The target is the pentacotripeptide-repeat region of a PRORP domain-containing protein from Amygdaloideae.

Target sequence: MSRNHTEFDQFLRKQKEGITPNLYTLISISKAVGKLGDLDKSKIVHSYASELGMESSVLVGTALIDMYAKCKSLSDARSVFDLNFTSCKTNPPWNAMISGYSQCGHNQEALELFVRMCANNIKPDKYTYCSVFNAIAALKCLHLGKEIHWMVLKSGIEMKVTSVSNAYAKCELLEDVQKVFEG

Starting minibinder sequence: SSEEKKRELLVIALAILAIVKNMAEDGEVKISEEELAELRKEIKEDLENSDDLDKAFEEFLEKLRKAIQ

Structure prediction before any mutation:
């Protein structure tokens, strides 16, 4: 008896009754469906958002990207990003796509998008750095493989540890922002 | 493959330089845009032309460390 399954069923019932979802309903259902990891339900939610013209909303589009990333469908997440947010100057869609890549182990793609974000003069924030540092660490473990690499990381750890500690504190703030957003 | 490793090391180097650039803008490190541009150009060339990619990447990191002291 999953609360997320019940929430999706209630959403569908309301749509069959002709009740139009608002922006907050679409964000809430995207989160619920993303927790399920259910790609079929994700495409249904996405279809309603697209029909309502809300896919290009920073808030809804960011939620859709995150939803697809939790389903491990990075191609669908990237399609939402590419269609709606490549010229976007605000962080949330960029952060969601970078985080999606990093969470799914696509660390090179996460870093490539981060470099593009910076090249487009979009200032990274704490959420960006959290994903980027995790991606760098993962690639280093897979490809560099020597004690000398540990020495380089150790020298950068003092600089990176300070930034990572600040990023972890700021990631706690992200959780708080999501709680307000769900209210 | 050797081409995949070149790309991965280049992306890591570019990400590190982007981080350092943002730290310099915040006053956390001292490095000029000219120095960053030179390091970016050098690592791209070195990874493309080097027989030892790990050594080229190690030399890049040493140059960066010296530049930000």
């Amino acid at each position: 008896m999953s609360r997320n399954h019940t929430e999706f069923d209630q959403f569908l019932r309301k749509q069959k009754e002709g009740i139009t979802p608002n922006l907050y309903t679409l964000i809430s259902i995207s989160k619920a469906v993303g927790k399920l990891g259910d790609l079929d339900k994700s495409k249904i939610v996405h279809s309603y958002a697209s029909e309502l013209g809300m896919e290009s909303s920073v808030l809804v589009g960011t939620a859709l990207i995150d939803m697809y990333a939790k389903c491990k469908s990075l191609s669908d997440a990237r399609s939402v990003f590419d269609l709606n947010f490549t010229s976007c100057k605000t962080n949330p869609p960029w952060n969601a796509m970078i985080s999606g890549y990093s969470q799914c182990g696509h660390n090179q793609e996460a870093l490539e998008l981060f470099v593009r974000m910076c090249a487009n003069n979009i200032k990274p924030d704490k959420y960006t750095y959290c994903s980027v540092f995790n991606a760098i660490a993962a690639l280093k473990c897979l490809h560099l493989g020597k004690e000398i690499h540990w020495m380089v990381l150790k020298s950068g750890i003092e600089m990176k540890v300070t930034s990572v500690s600040n990023a972890y504190a700021k990631c706690e703030l992200l959780e708080d922002v999501q709680k307000v957003f769900e209210g | 493959s050797s081409e995949e490793k070149k790309r991965e090391l280049l992306v890591i180097a570019l990400a590190i330089l982007a981080i350092v650039k943002n730290m310099a803008e915040d006053g956390e490190v001292k490095i000029s845009e000219e120095e960053l541009a030179e390091l970016r150009k050098e690592i791209k060339e070195d990874l493309e032309n080097s027989d030892d990619l790990d050594k080229a990447f190690e030399e890049f990191l040493e140059k960066l460390r010296k530049a930000i002291q």

All structures here, and every verdict on whether a change strengthens, weakens or maintains binding, come from computation rather than measurement.

## Step 1: A18L

A18, in the binder's first helix, rests against the target's F114 and C118. With leucine there, predicted affinity is far lower than for the parent (the best design so far, here the starting sequence). The variant cannot be placed reliably on the target. Alanine's methyl group probably fills the available room, so a longer side chain would hold the helix away from the surface.

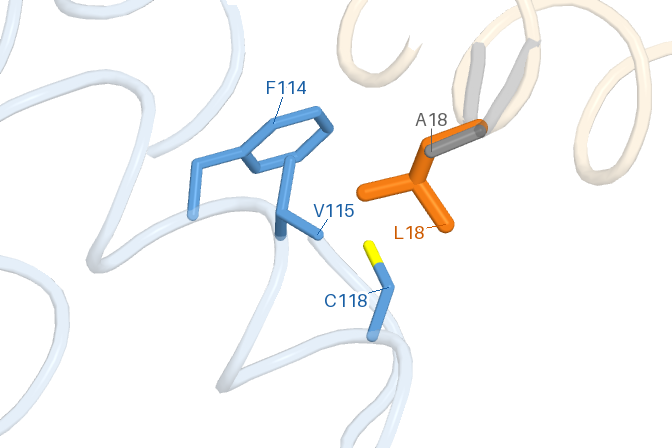
A18L beside target residues F114, V115 and C118, with the old side chain in gray, the new one in orange and the target's residues in blue. These views use one predicted model apiece and draw its polar contacts as dashes; the text goes by what most predictions agree on, which may be fewer bonds.

## Step 2: I12F

The binder's I12, also in helix 1, lies against the target's L139. The phenylalanine variant is expected to be a much weaker binder, and the parent stays. No dependable binding geometry emerges. Both side chains are hydrophobic, so the difference may lie in how a flat ring fits this spot, though there are no contacts to confirm that.

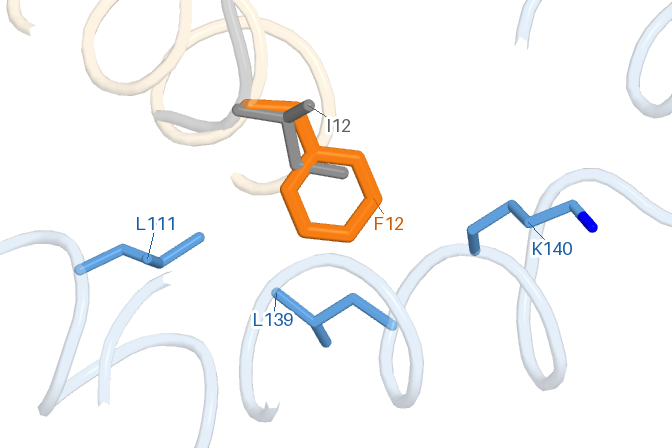
I12F with target residues L111, L139 and K140.

## Step 3: E8Y+A18E+E25R

All three changes fall in helix 1. E8 grazes the target's Q108, A18 sits on its F114 and C118, and E25 has no lasting contact with it. The combination is predicted to bind far worse and is dropped. Its position on the target is uncertain. Burying a charged glutamate at position 18 is a plausible cause, but the changes cannot be judged separately.

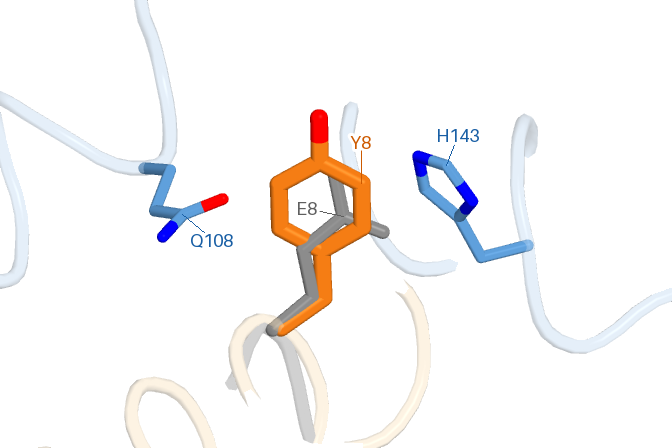
The E8Y change with target residues Q108 and H143.

## Step 4: R7M

R7, near the start of the binder's first helix, only brushes the target's Q108. Replacing it with methionine gives a design that badly underperforms in silico, so arginine stays. The variant has no well-defined placement. Such a light contact does not explain so large a loss, although the positive charge may matter, since the target's acidic E112 is nearby.

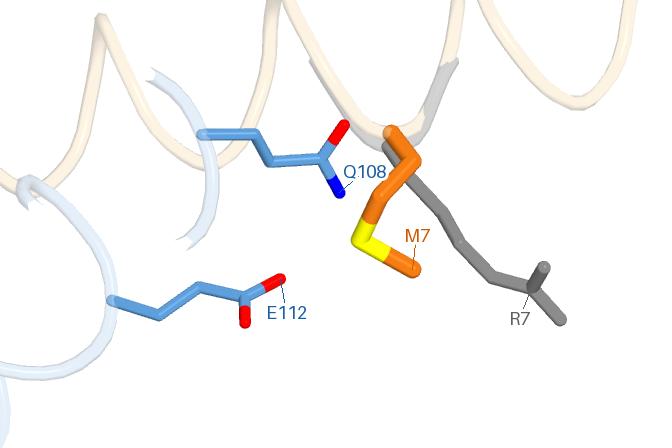
R7M with target residues Q108 and E112.

## Step 5: I12W+A18V+E58V

In helix 1, I12 meets the target's L139, and A18 its F114 and C118. E58, in helix 3, makes no regular contact. Predicted affinity is much lower with these changes, and none is kept. No trustworthy complex is obtained. Tryptophan and valine both add bulk at existing contacts, and either could disturb the fit.

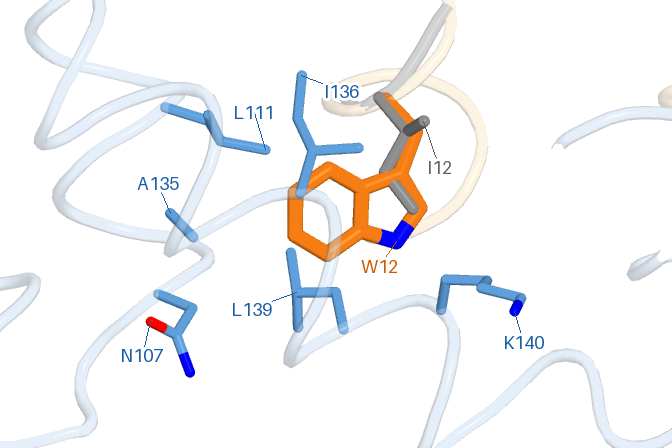
The I12W change with target residues including L111, I136 and L139.

## Step 6: L9I

The binder's L9, in helix 1, has no consistent contact with the target at this stage. With isoleucine, the design is predicted to bind about as well as the parent, which is retained. I9 does reach the target's L144, but to no clear benefit. The position appears to tolerate a swap between hydrophobic side chains of equal size.

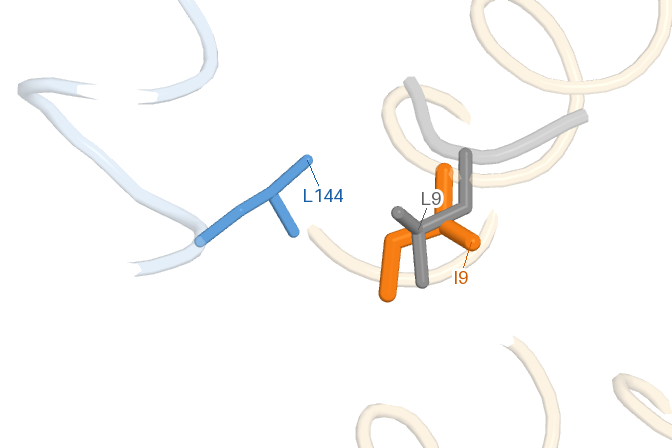
L9I with target residue L144.

## Step 7: I12Y

Tyrosine replaces the binder's I12, whose partner on the target is L139. This design is predicted to bind more tightly and becomes the parent. Y12 touches the target's L111 as well as L139, and elsewhere the binder's I68 gains a contact with the target's M151. The broader hydrophobic coverage may account for the gain. The contacts do not explain why tyrosine fares so differently from phenylalanine, which lacks only the hydroxyl.

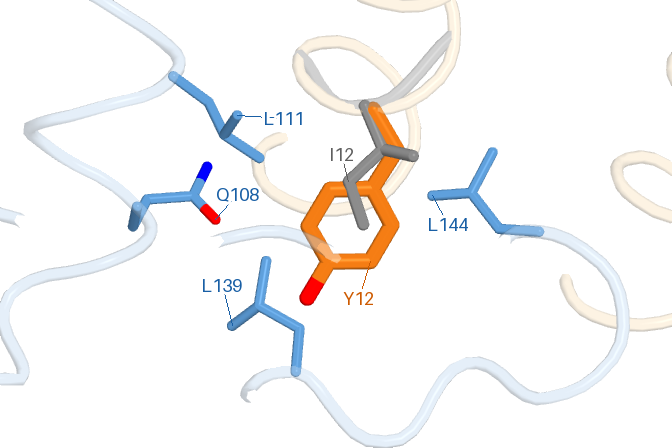
I12Y with target residues Q108, L111, L139 and L144.

## Step 8: E28H

E28 lies in the loop after the binder's first helix and, in this parent, leans on the target's I157. The histidine variant is predicted to bind far more weakly and is set aside. It does not settle into a credible position. Losing the negative charge or altering the loop's shape could be responsible, but the contacts offer no answer.

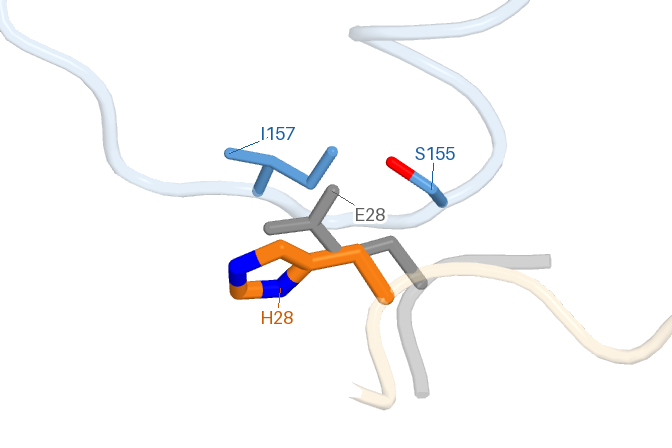
E28H with target residues S155 and I157.

## Step 9: E8S

In the parent, E8 of helix 1 presses against the target's Q108. Changing it to serine yields a design that outperforms the parent in silico, and S8 is carried forward along with Y12. The serine forms a hydrogen bond with Q108. A short polar side chain may suit this spot by pairing with the glutamine without bringing bulk or charge into the interface.

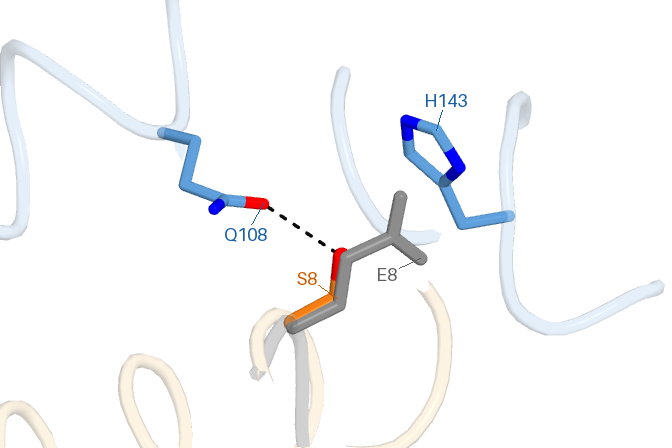
E8S with target residues Q108 and H143.

## Step 10: N22H

N22, late in the binder's first helix, touches P124 in a loop of the target. With histidine, predicted affinity is far lower, and the parent keeps its asparagine. H22 nevertheless spreads across the target's C118, K123 and P124. Wider contact is evidently not enough: the ring's polar nitrogens may be shielded from water without finding hydrogen-bond partners.

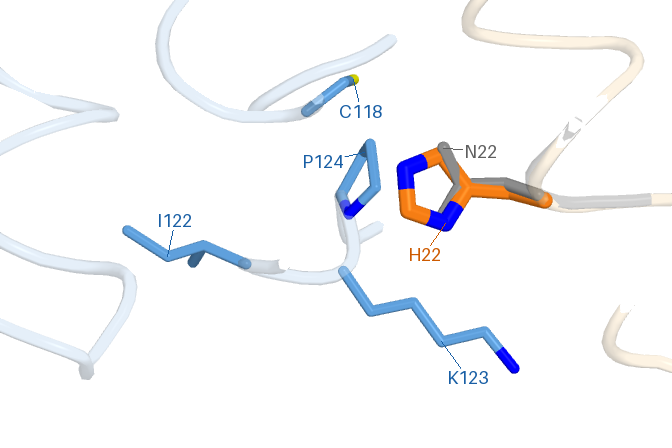
N22H with target residues C118, I122, K123 and P124.

## Step 11: Y12I

The binder's Y12 now lies among the target's L111, I136, L139 and L144, and this change restores the original isoleucine. The result is expected to be a stronger binder. It becomes the parent, differing from the start only by E8S.

I12 retains just the L139 contact, so the contacts do not explain the gain. Tyrosine was preferred alongside E8 and isoleucine is preferred alongside S8. These positions are one helical turn apart, and the choice at one may affect what fits at the other.

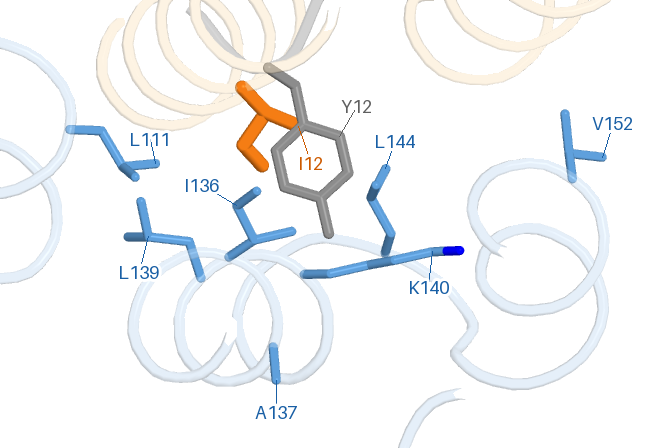
Y12I with target residues including L111, I136, L139 and L144.

## Step 12: N22Y

Tyrosine takes the place of the binder's N22, which rests on the target's P124. The design is predicted to bind worse, and the change is not kept. Like histidine, Y22 covers the target's C118, K123 and P124. It also carries a polar group, its hydroxyl, which may be costly to tuck against the target with no partner.

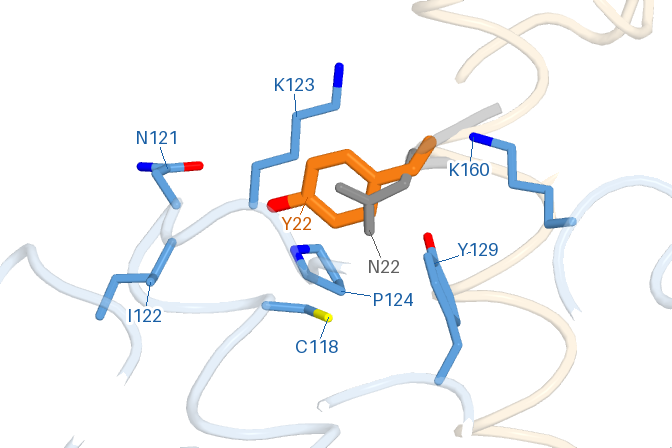
N22Y with target residues including C118, K123 and P124.

## Step 13: S8T+I19T+M23S

These changes all lie in helix 1. In the current model, S8 touches the target's H143, I19 nestles among its F114, Y129, F133 and I157, and M23 skims its G156. The variant is expected to be a far weaker binder and is discarded.

On the target, T8 meets L139 and H143, while S23 just reaches G156 and K160. T19 touches Y129, G156 and I157 but loses both phenylalanines. A smaller, polar residue in this hydrophobic patch is the likeliest cause, though I19T is not tested alone.

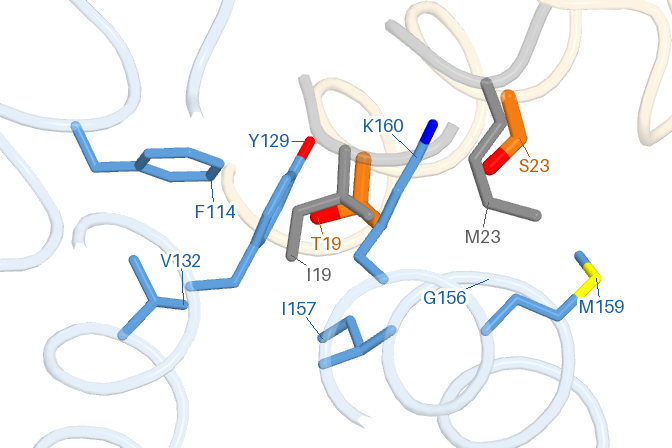
I19T and M23S with target residues including F114, Y129, G156, I157 and K160.

## Step 14: R7K

The binder's R7 is linked to the target's Q108 by a backbone hydrogen bond. With lysine, predicted affinity is essentially unchanged, and the parent stands. K7 keeps that bond and also lies against Q108. The binder shifts, bringing its M23 onto the target's M151 and its E28 onto the target's S155. Taken with the earlier methionine result, this suggests that positive charge matters more here than arginine's exact shape.

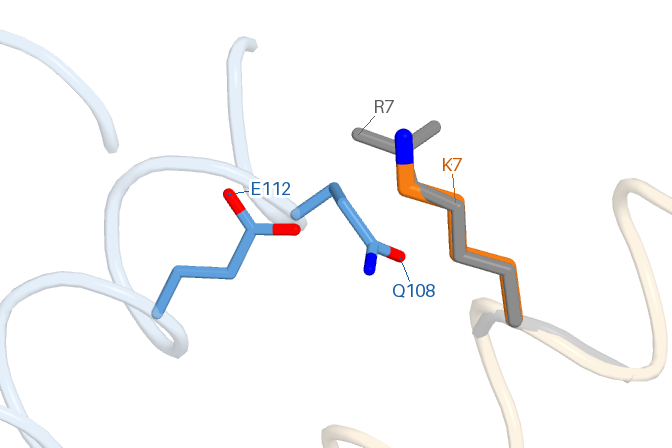
R7K with target residues Q108 and E112.

## Step 15: L9A+I19K+E28K

In this parent's helix 1, L9 contacts the target's L144, and I19 its F114, Y129, F133 and I157. E28, in the loop, is marginally in touch with the target's K160. Together the changes are predicted to make binding much worse, and they are dropped.

No reliable arrangement of the complex is found. Any of the three could contribute: A9 removes hydrophobic surface, K19 puts a charge among aromatic rings, and K28 reverses a charge near a target lysine.

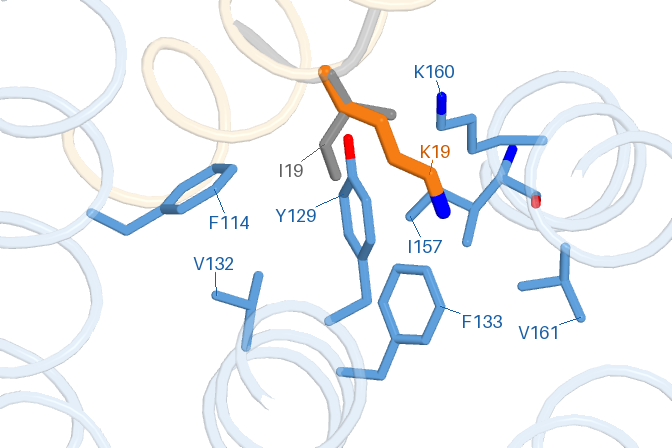
The I19K change with target residues including F114, Y129, F133 and I157.

## Step 16: A18T

The binder's A18, which here sits on the target's C118, becomes threonine. This variant underperforms the parent by a wide margin in silico, so alanine remains. T18 touches the target's F114 and C118, and the binder moves. Its N22 leaves the target's P124 and hydrogen-bonds to Y129, while its E28 meets the target's S155. Even a modest increase in size seems to displace the helix, consistent with every other replacement tried at position 18.

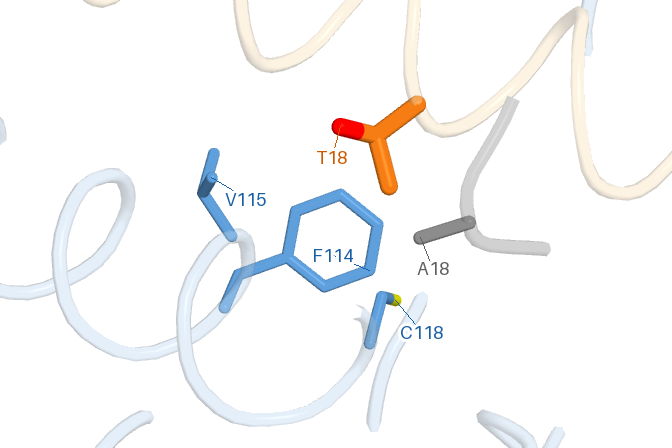
A18T with target residues F114, V115 and C118.

## Step 17: K21R+N22F+D54S

In helix 1, K21 only just reaches the target's N121, and N22 lies on its P124. D54, in helix 3, has no persistent contact. The combination is predicted to bind better, and all three changes pass into the new parent.

R21 hydrogen-bonds to the target's N121 and to the backbone of its C118, F22 covers the target's C118, K123 and P124, and S54 stays out of contact. Arginine's guanidinium group is well suited to bridging partners. Phenylalanine reaches the same residues as histidine and tyrosine did, but has no polar atoms to bury. Either may help, and no variant isolates any of the three changes.

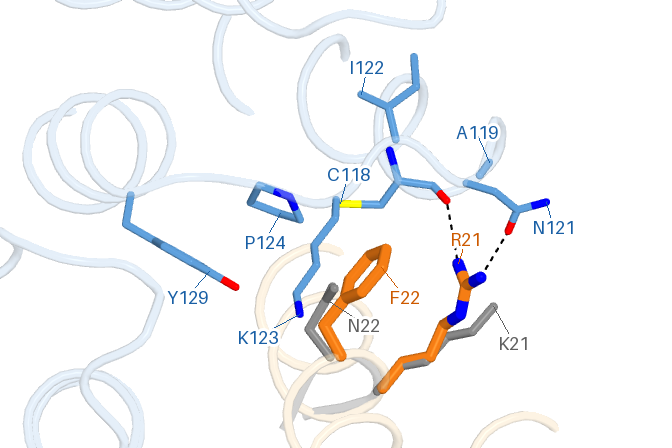
N22F and K21R with target residues including C118, N121, K123 and P124.

## Step 18: L9K

Lysine replaces the binder's L9, which rests against the target's L144. The design is predicted to bind more weakly, and leucine is kept. K9 makes no sustained contact, the binder shifts, and its R7 loses the backbone hydrogen bond to the target's Q108. The hydrophobic contact, which isoleucine can also supply, probably helps steady this end of the helix.

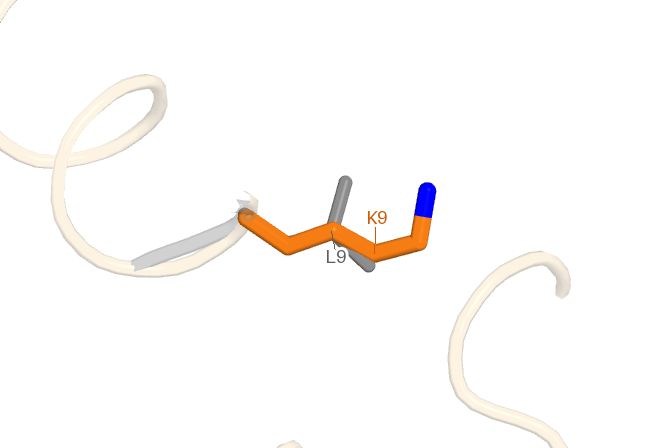
Close-up of the L9K change in the binder.

## The final design

The best design overall comes from step 17 and differs from the start by E8S+K21R+N22F+D54S. It is predicted to bind far more tightly than the starting design, and its interface is modelled with confidence.

Final sequence: SSEEKKRSLLVIALAILAIVRFMAEDGEVKISEEELAELRKEIKEDLENSDDLSKAFEEFLEKLRKAIQ

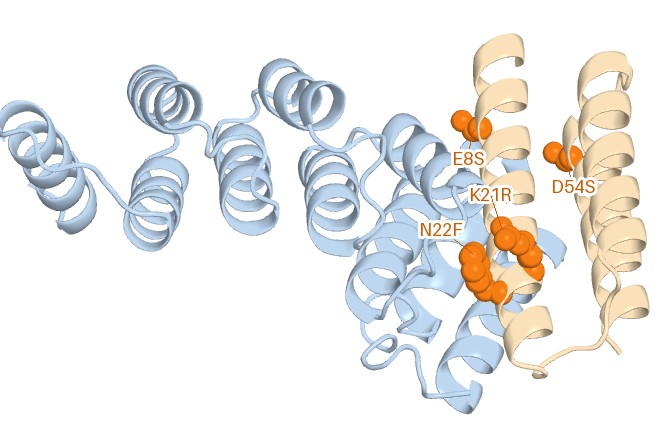
The whole final complex, with the target in pale blue, the binder in pale orange and the side chains that differ from the start as orange spheres.

## What this target wants

The predictions favor a binder whose first helix carries most of the interface through a closely fitted hydrophobic face. Binder L9 meets target L144, V11 meets Q108, L111 and E112, I12 meets L139, and L14 meets V115. Further along, A15 meets F114, A18 meets C118, and I19 meets F114 and Y129. The binder's F57, in helix 3, adds support at L144. Position 18 is best left as alanine and position 9 as leucine or isoleucine. Position 12 depends on context, with isoleucine preferred once S8 is present.

Polar contacts flank this face. At one end, the predictions favor a positive charge at binder position 7, where arginine pairs with the target's E112, and a serine at position 8, which bonds to its Q108. At the other, the best design has R21 bonded to the target's C118 and N121, and F22 over its C118, K123 and P124, although these two were only tested together and with D54S. The binder's acidic D26 and E28 form salt bridges with the target's K123 and K170, respectively.

The predictions argue against anything larger than alanine at binder position 18, phenylalanine at 12, histidine or tyrosine at 22, lysine at 9, and loss of the charge at 7 or 28. Polar or charged residues at 19 also look unfavorable, though that evidence comes only from combined changes.